Client: The target is a DUF559 domain-containing protein from Caulobacteraceae: MITTRARAMRKAMTEPEVILWTRLRGRAEDRPTFRRQHPFGSIILDFYCPSVRLAIEVDGATHWDDEAQLRDAARDRWLAGQGVHTVRIPASRIYHDLDGVMDEILLQIENSKRGG

The starting nanobody, numbered sequentially along its chain: QVQLVESGGGLVQAGGSLRLSCAASGFTFSEFSMHWYRQAPGKEREWVAAIEKGGGITHYADSVKGRFTISRDNAKNTVYLQMNSLKPEDTAVYYCNVLVITAGGRLINYWGQGTQVTVSA

Modelled complex:
């Protein structure tokens, strides 16, 4: 039986973020815990893993102006200065290659464990 | 029961335009994001575009950005794909899709039967 009422996710999340969260949420013995919509200073991170200080940001595919790209780079550099590594995932990859996105995230978690 | 019916496909010359429609029923259309996929002969089905339930957030595959526009009309329970500057590489069966997230967090895709788009050189 298919319900027409999908479980509501947090109102600030876009659909690709909701999709990625279905794979990141919960506790897994083979990976650390992620938080969603995590406040960090004056910004909100889409997803954050505190134990390895890894942020995951899902980029909307509808922005292609130069100012948005510069803001993203500055934000990533500011986060790096705070010891936070940012992985940027295009929304389109979540729709067409979610398994590959998960493989990349798991690799980044392992790389961040070496950096502490 | 979820039903998705695509229409608007056809034969068009390269550089031309087509508008696909997908009529939806069997679910509360305004509460769900809608998607277009396509499948060329001998190839795997590929994602083309998405429009979120609010209608203001859209996403596109790189191969169609700037040429295709997805839109929706919640009053008519219909999603559209405006395809401009068509290329022979756009030749495919185009499928409408809705993704349902169950109470347990499982992702379920529902598909229409598809509409053929053929772009001649």

Consultant: Every structure and outcome here is computed, and none has been tested experimentally.

Client: The first round is p.Gly104Ala in the binder's CDR3, where glycine grazes the target's Arg25. What happens?

Consultant: The prediction is about level, so the starting design remains the template. Ala104 gains a backbone hydrogen bond to Arg25, without evident benefit.

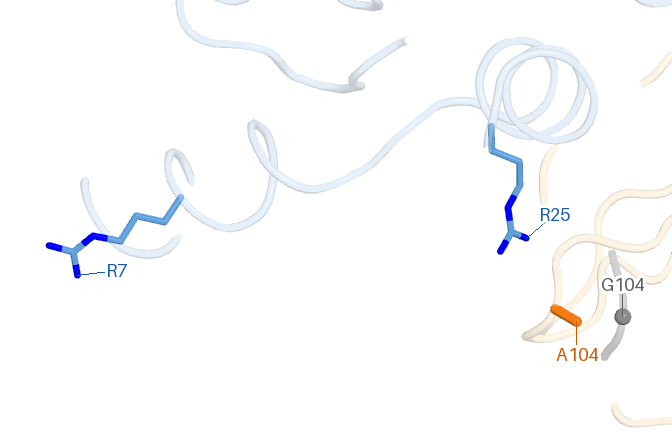
p.Gly104Ala near Arg7 and Arg25, with the old side chain gray, the new one orange and target residues blue. The close-ups each come from a single predicted structure, whose polar contacts are dashed; some don't hold up in repeat predictions, and the text doesn't count them.

Client: What about p.Gly26Arg with p.Ile101Leu? In CDR1, Gly26 has no lasting contact, while CDR3's Ile101 brushes the target's Val18.

Consultant: The pair comes out even. Arg26 stays free, and Leu101 skims the target's Val18 and Thr22. The binder gains CDR3 contacts but loses those of Glu52, which may cancel out.

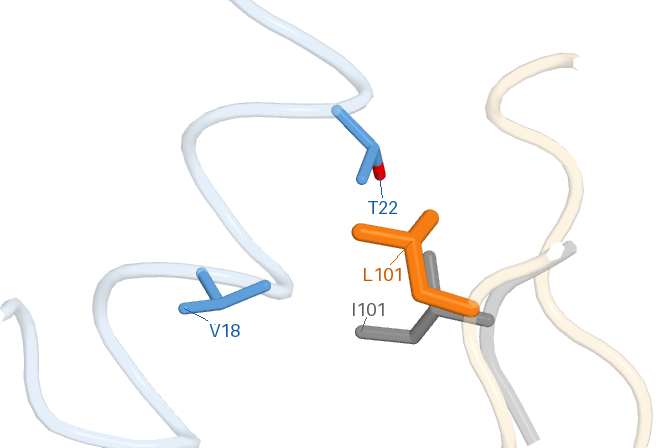
p.Ile101Leu beside target Val18 and Thr22.

Client: And p.Tyr110Arg, at a CDR3 position without steady target contact?

Consultant: It is about as likely to bind, by the model. Arginine finds no partner either.

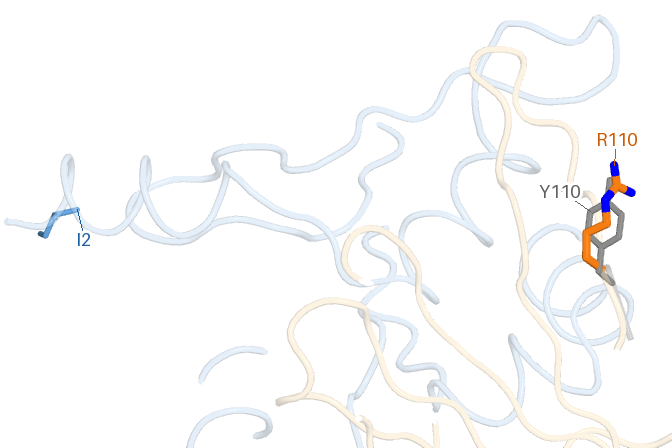
p.Tyr110Arg with target Ile2.

Client: Phe32 in CDR1 also lacks a regular partner. How does p.Phe32Leu fare?

Consultant: The prediction hardly moves, probably because leucine likewise stays out of the interface.

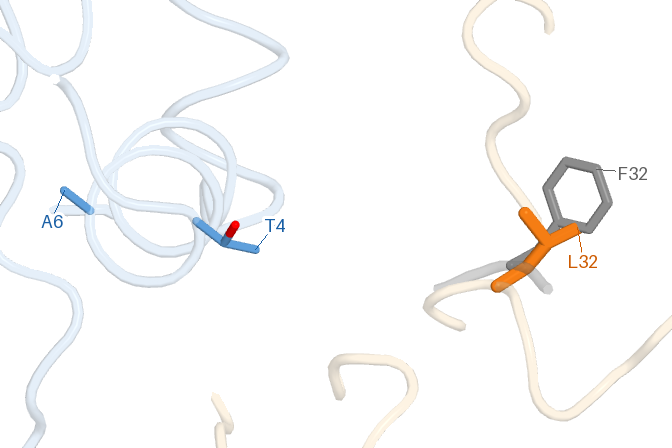
p.Phe32Leu with target Thr4 and Ala6.

Client: Suppose Gly104, at the edge of the target's Arg25, changes through p.Gly104Asp?

Consultant: That ties with the template. Aspartate could pair with arginine, but here it only grazes Arg25, forming no salt bridge.

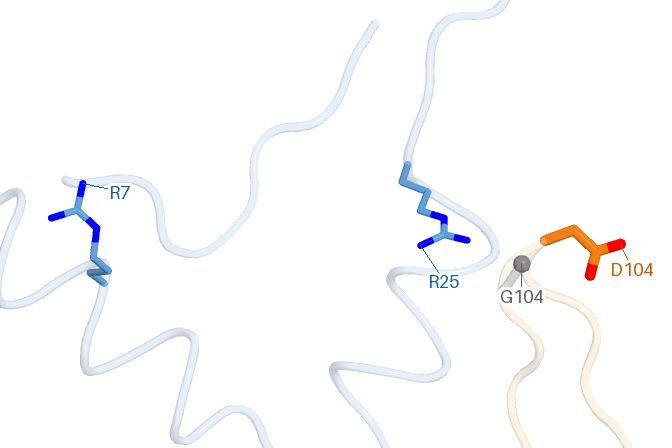
p.Gly104Asp near target Arg7 and Arg25.

Client: CDR2's Glu52 rests against the target's Thr14 and Glu15, hydrogen-bonding to the latter's backbone. What does p.Glu52Asn do?

Consultant: It comes out level. The binder shifts, Asn52 holds no steady contact, and its His59 leaves the target's Pro16. Those contacts appear dispensable.

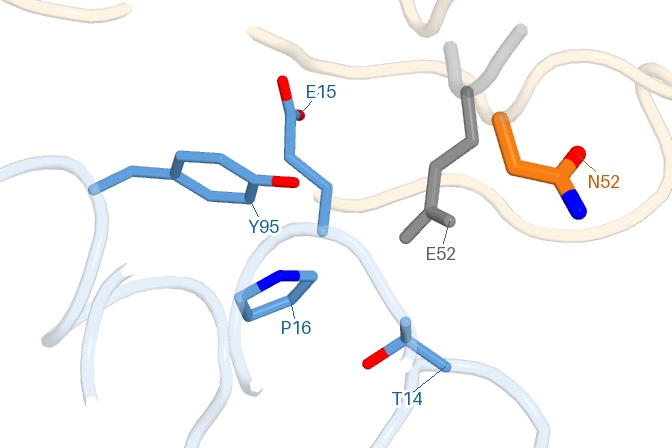
p.Glu52Asn with target Thr14, Glu15, Pro16 and Tyr95.

Client: And p.Gly26His, at that unengaged CDR1 glycine?

Consultant: There is no real change in the prediction. Histidine, like arginine, seems too distant from the target to matter.

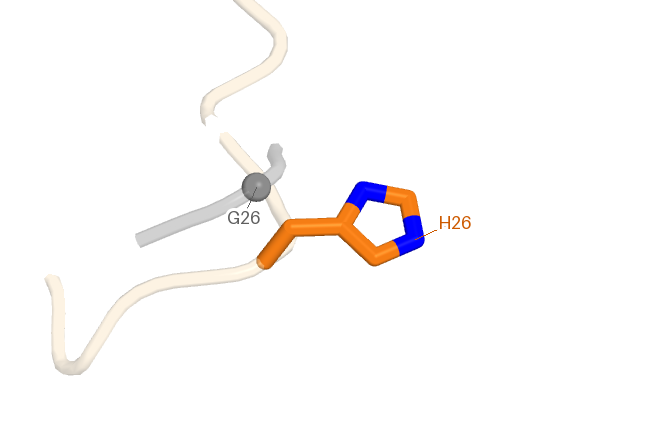
p.Gly26His, with no target residue near enough to draw.

Client: Gly105 in CDR3 lightly touches the target's Thr22 and Arg25. What of p.Gly105Leu?

Consultant: It is more likely to bind, by the model, and becomes the template. Leucine lies against Arg25, plausibly supplying nonpolar surface that glycine lacks. The binder also shifts: its Ser33 and Glu52 gain contacts with the target's Tyr95, while Trp47 and Ala50 lose theirs. Its Ser33 adds a backbone hydrogen bond to the target's Glu15, and His35 loses its bond there.

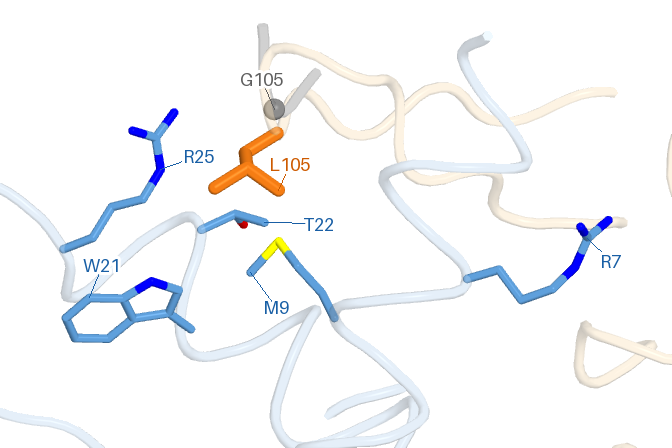
p.Gly105Leu with target Trp21, Thr22 and Arg25.

Client: Next come p.Ser33Asn and p.Gly104Ala together. CDR1's Ser33 hydrogen-bonds to the target's Glu15 and touches Tyr95, while Gly104's backbone now bonds to Arg25.

Consultant: The pair comes out ahead in the prediction, and both mutations enter the template. Asn33 bonds to and nestles against Glu15, while Ala104 merely brushes Arg25. With another shift, the binder's His35 regains its Glu15 bond, Leu99 reaches Glu15, and Trp47 returns to Tyr95 as Glu52 leaves it. A closer fit around Glu15 may explain the gain, though neither mutation is tested alone on this template.

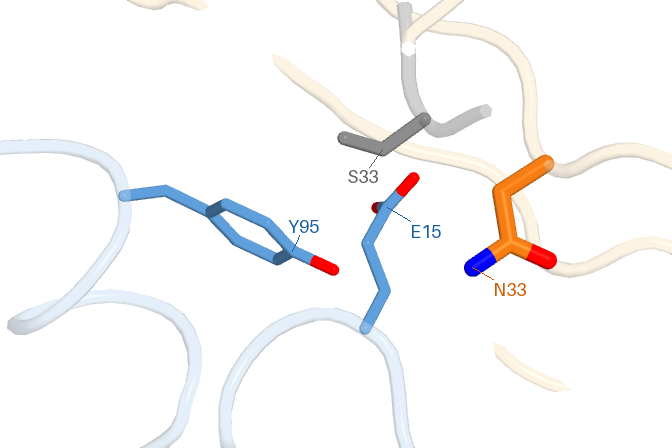
p.Ser33Asn with target Glu15 and Tyr95.

Client: How about p.Asn33Lys with p.Ile101Leu? Asn33 bonds to the target's Glu15, and Ile101 sits against Glu15 and Val18.

Consultant: This is far less likely to bind, by the model, and no reliable pose emerges. Leu101 was tolerated earlier, so I suspect lysine is too long despite its complementary charge, but the pairing leaves that unproven.

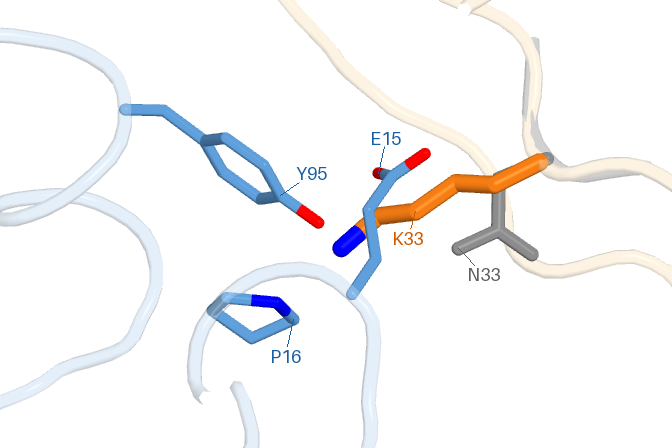
p.Asn33Lys overlaid on the template's pose, with target Glu15, Pro16 and Tyr95.

Client: CDR2's Ala50 just reaches the target's Tyr95. What follows from p.Ala50Arg?

Consultant: It comes out far behind. The binder docks differently, with Arg50 against the target's Trp64 and salt-bridged to Asp66. Arginine probably cannot fit the original interface, and the new salt bridge does not compensate.

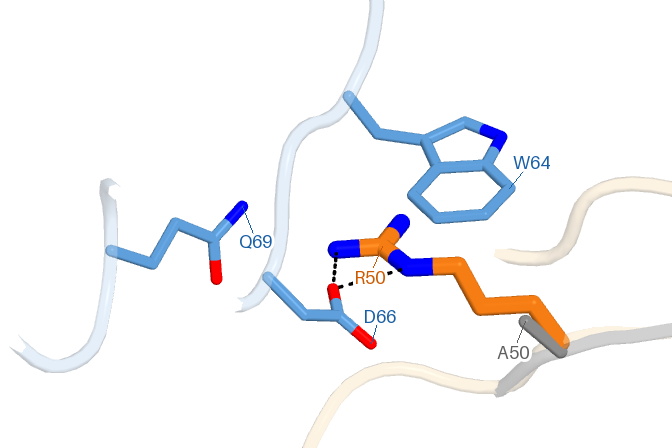
p.Ala50Arg near target Trp64, Asp66 and Gln69, with the old binder overlaid on the new pose.

Client: His35 in CDR1 hydrogen-bonds to the target's Glu15 and leans on Tyr95. And p.His35Phe?

Consultant: Binding is much less likely, by the model, with no dependable pose. Phenylalanine keeps a ring but cannot donate that hydrogen bond, and its extra bulk may also interfere.

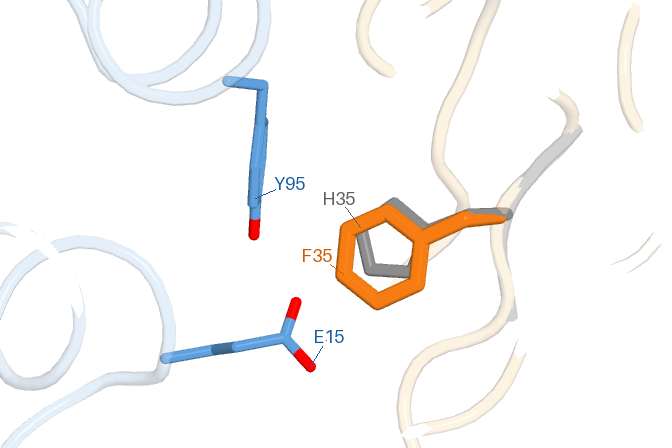
p.His35Phe overlaid on the template's pose, with target Glu15 and Tyr95.

Client: What about p.His35Ala with p.Ile101Val? Both original residues contact the target's Glu15, with His35 also meeting Tyr95 and Ile101 meeting Val18.

Consultant: They fall far behind in the prediction, leaving the pose uncertain. Alanine removes both ring and donor, and valine shortens a packing side chain. Either could contribute.

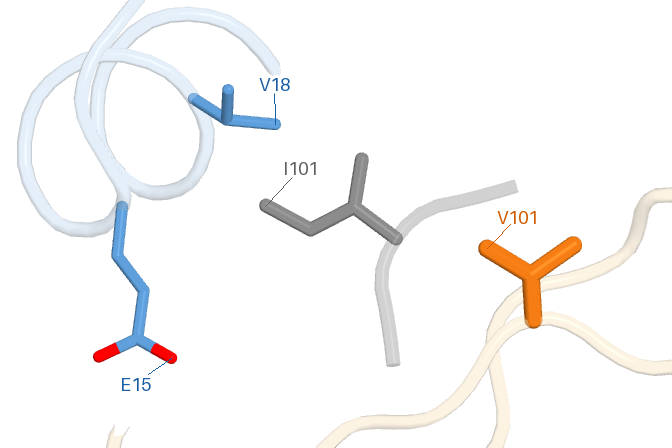
p.Ile101Val overlaid on the template's pose, with target Glu15 and Val18.

Client: Take p.Asn33Ser with p.Ile57Asn. Asn33 bonds to the target's Glu15, and CDR2's Ile57 skims Ala61.

Consultant: The result is far behind the template. Both new residues keep those contacts, but the binder shifts: its Leu99 and Ile101 leave Glu15, and Leu105 trades its backbone bond to the target's Arg25 for packing. Looser enclosure of Glu15 may matter, though neither mutation can be singled out.

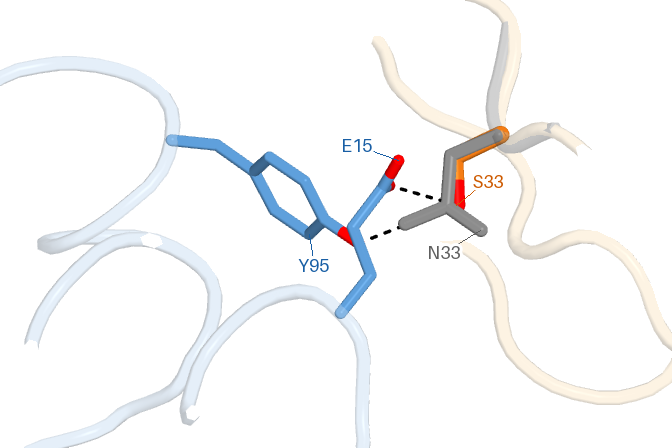
p.Asn33Ser near target Glu15 and Tyr95, with the old binder overlaid on the new pose.

Client: Leu105 now touches the target's Val18 and bonds through its backbone to Arg25. How does p.Leu105Tyr compare?

Consultant: It comes out even, so leucine stays. Tyrosine reaches across the target's Met13, Val18, Trp21 and Arg36, while the binder's Ala104 takes over the Arg25 bond. The site seems to accept either bulky side chain, with no reward for broader contact.

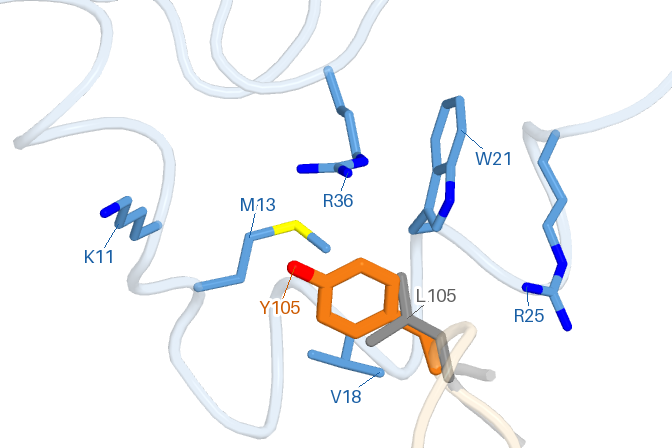
p.Leu105Tyr with target Met13, Val18, Trp21, Arg25 and Arg36.

Client: And p.Leu99Ile, where the CDR3 leucine lies against the target's Glu15 and Ile19?

Consultant: By the model, it is about equally likely to bind. Isoleucine keeps Glu15 but loses Ile19, so a similarly sized nonpolar residue apparently suffices.

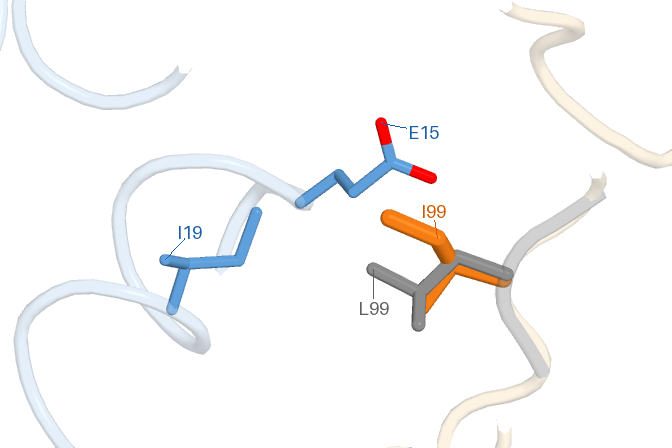
p.Leu99Ile with target Glu15 and Ile19.

Client: Consider p.His35Tyr with p.Ile57Val. His35 engages the target's Glu15 and Tyr95, while Ile57 grazes Ala61.

Consultant: The pair is far less likely to bind, by the model, and yields no trustworthy pose. Tyrosine can donate a hydrogen bond, but its longer reach may misplace it. That fits the other His35 replacements, although valine's share is unknown.

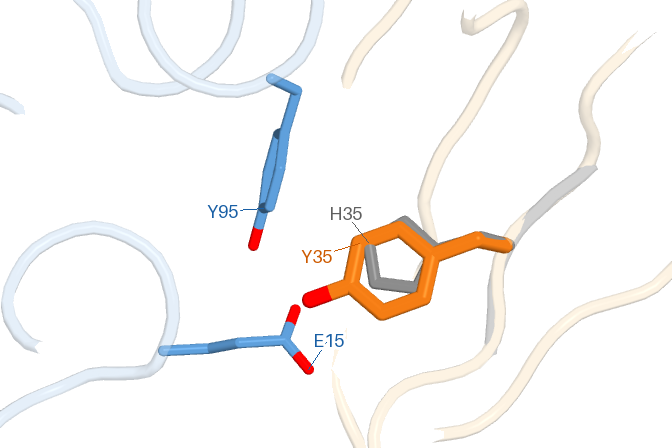
p.His35Tyr overlaid on the template's pose, with target Glu15 and Tyr95.

Client: What about p.Gly56Glu with p.Leu107His? CDR2's Gly56 has no stable contact, and CDR3's Leu107 rests on the target's Ile19 and Thr22.

Consultant: They come out behind in the prediction. Glu56 stays free, while His107 keeps both contacts and hydrogen-bonds to Thr22. The binder's His59 gains contacts, but Ile101 leaves the target's Glu15 and Leu105 loses its Arg25 bond. This patch may prefer a nonpolar partner, though replacing a flexible glycine could also be costly.

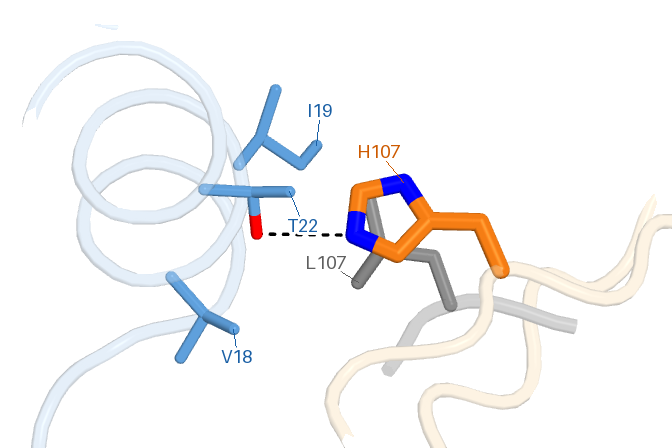
p.Leu107His with target Val18, Ile19 and Thr22.

Client: And p.Ile57Leu with p.Ala104Asp, where the old residues brush the target's Ala61 and Arg25, respectively?

Consultant: The prediction is essentially unchanged, and the template stays. Leu57 settles against Ala61, while Asp104 again only skims Arg25. Both positions seem peripheral.

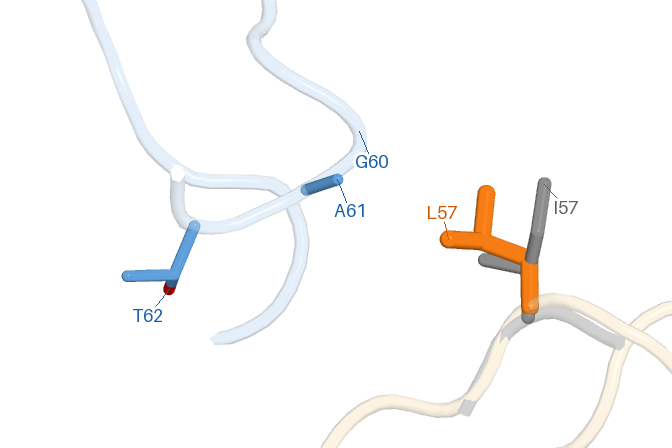
p.Ile57Leu with target Gly60, Ala61 and Thr62.

Client: Which design is best overall?

Consultant: The one carrying p.Ser33Asn, p.Gly104Ala and p.Gly105Leu. It comes out far ahead of the start in the prediction, with moderate confidence in its interface.

Its sequence is: QVQLVESGGGLVQAGGSLRLSCAASGFTFSEFNMHWYRQAPGKEREWVAAIEKGGGITHYADSVKGRFTISRDNAKNTVYLQMNSLKPEDTAVYYCNVLVITAALRLINYWGQGTQVTVSA

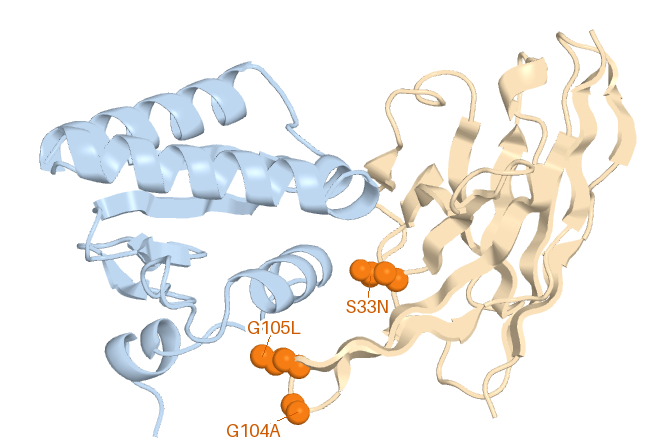
The final complex, with the target pale blue, the binder pale orange and side chains that differ from the start as orange spheres.

Client: What does this target want from a binder?

Consultant: The predictions favor compact hydrogen-bond donors around the target's Glu15, supplied by the binder's Asn33 and His35. Every variant replacing His35 falls far behind. The target's Tyr95 is met by rings, from the binder's His35, His59 and framework Trp47, which also covers the target's Ser92 and His96.

Along the target's helix carrying Val18, Ile19 and Thr22, the predictions favor nonpolar side chains at binder positions 99, 101 and 107. Position 105 does well with leucine or tyrosine, and the neighboring backbone can bond to the target's Arg25.

They argue against arginine at binder position 50 and, less certainly, against lysine at 33 or histidine at 107. The changes tried at 26, 32 and 110 offer nothing, nor does aspartate at 104. An added hydrogen bond or salt bridge is no assurance of better predicted binding, particularly when the fit around the target's Glu15 and Tyr95 is disturbed.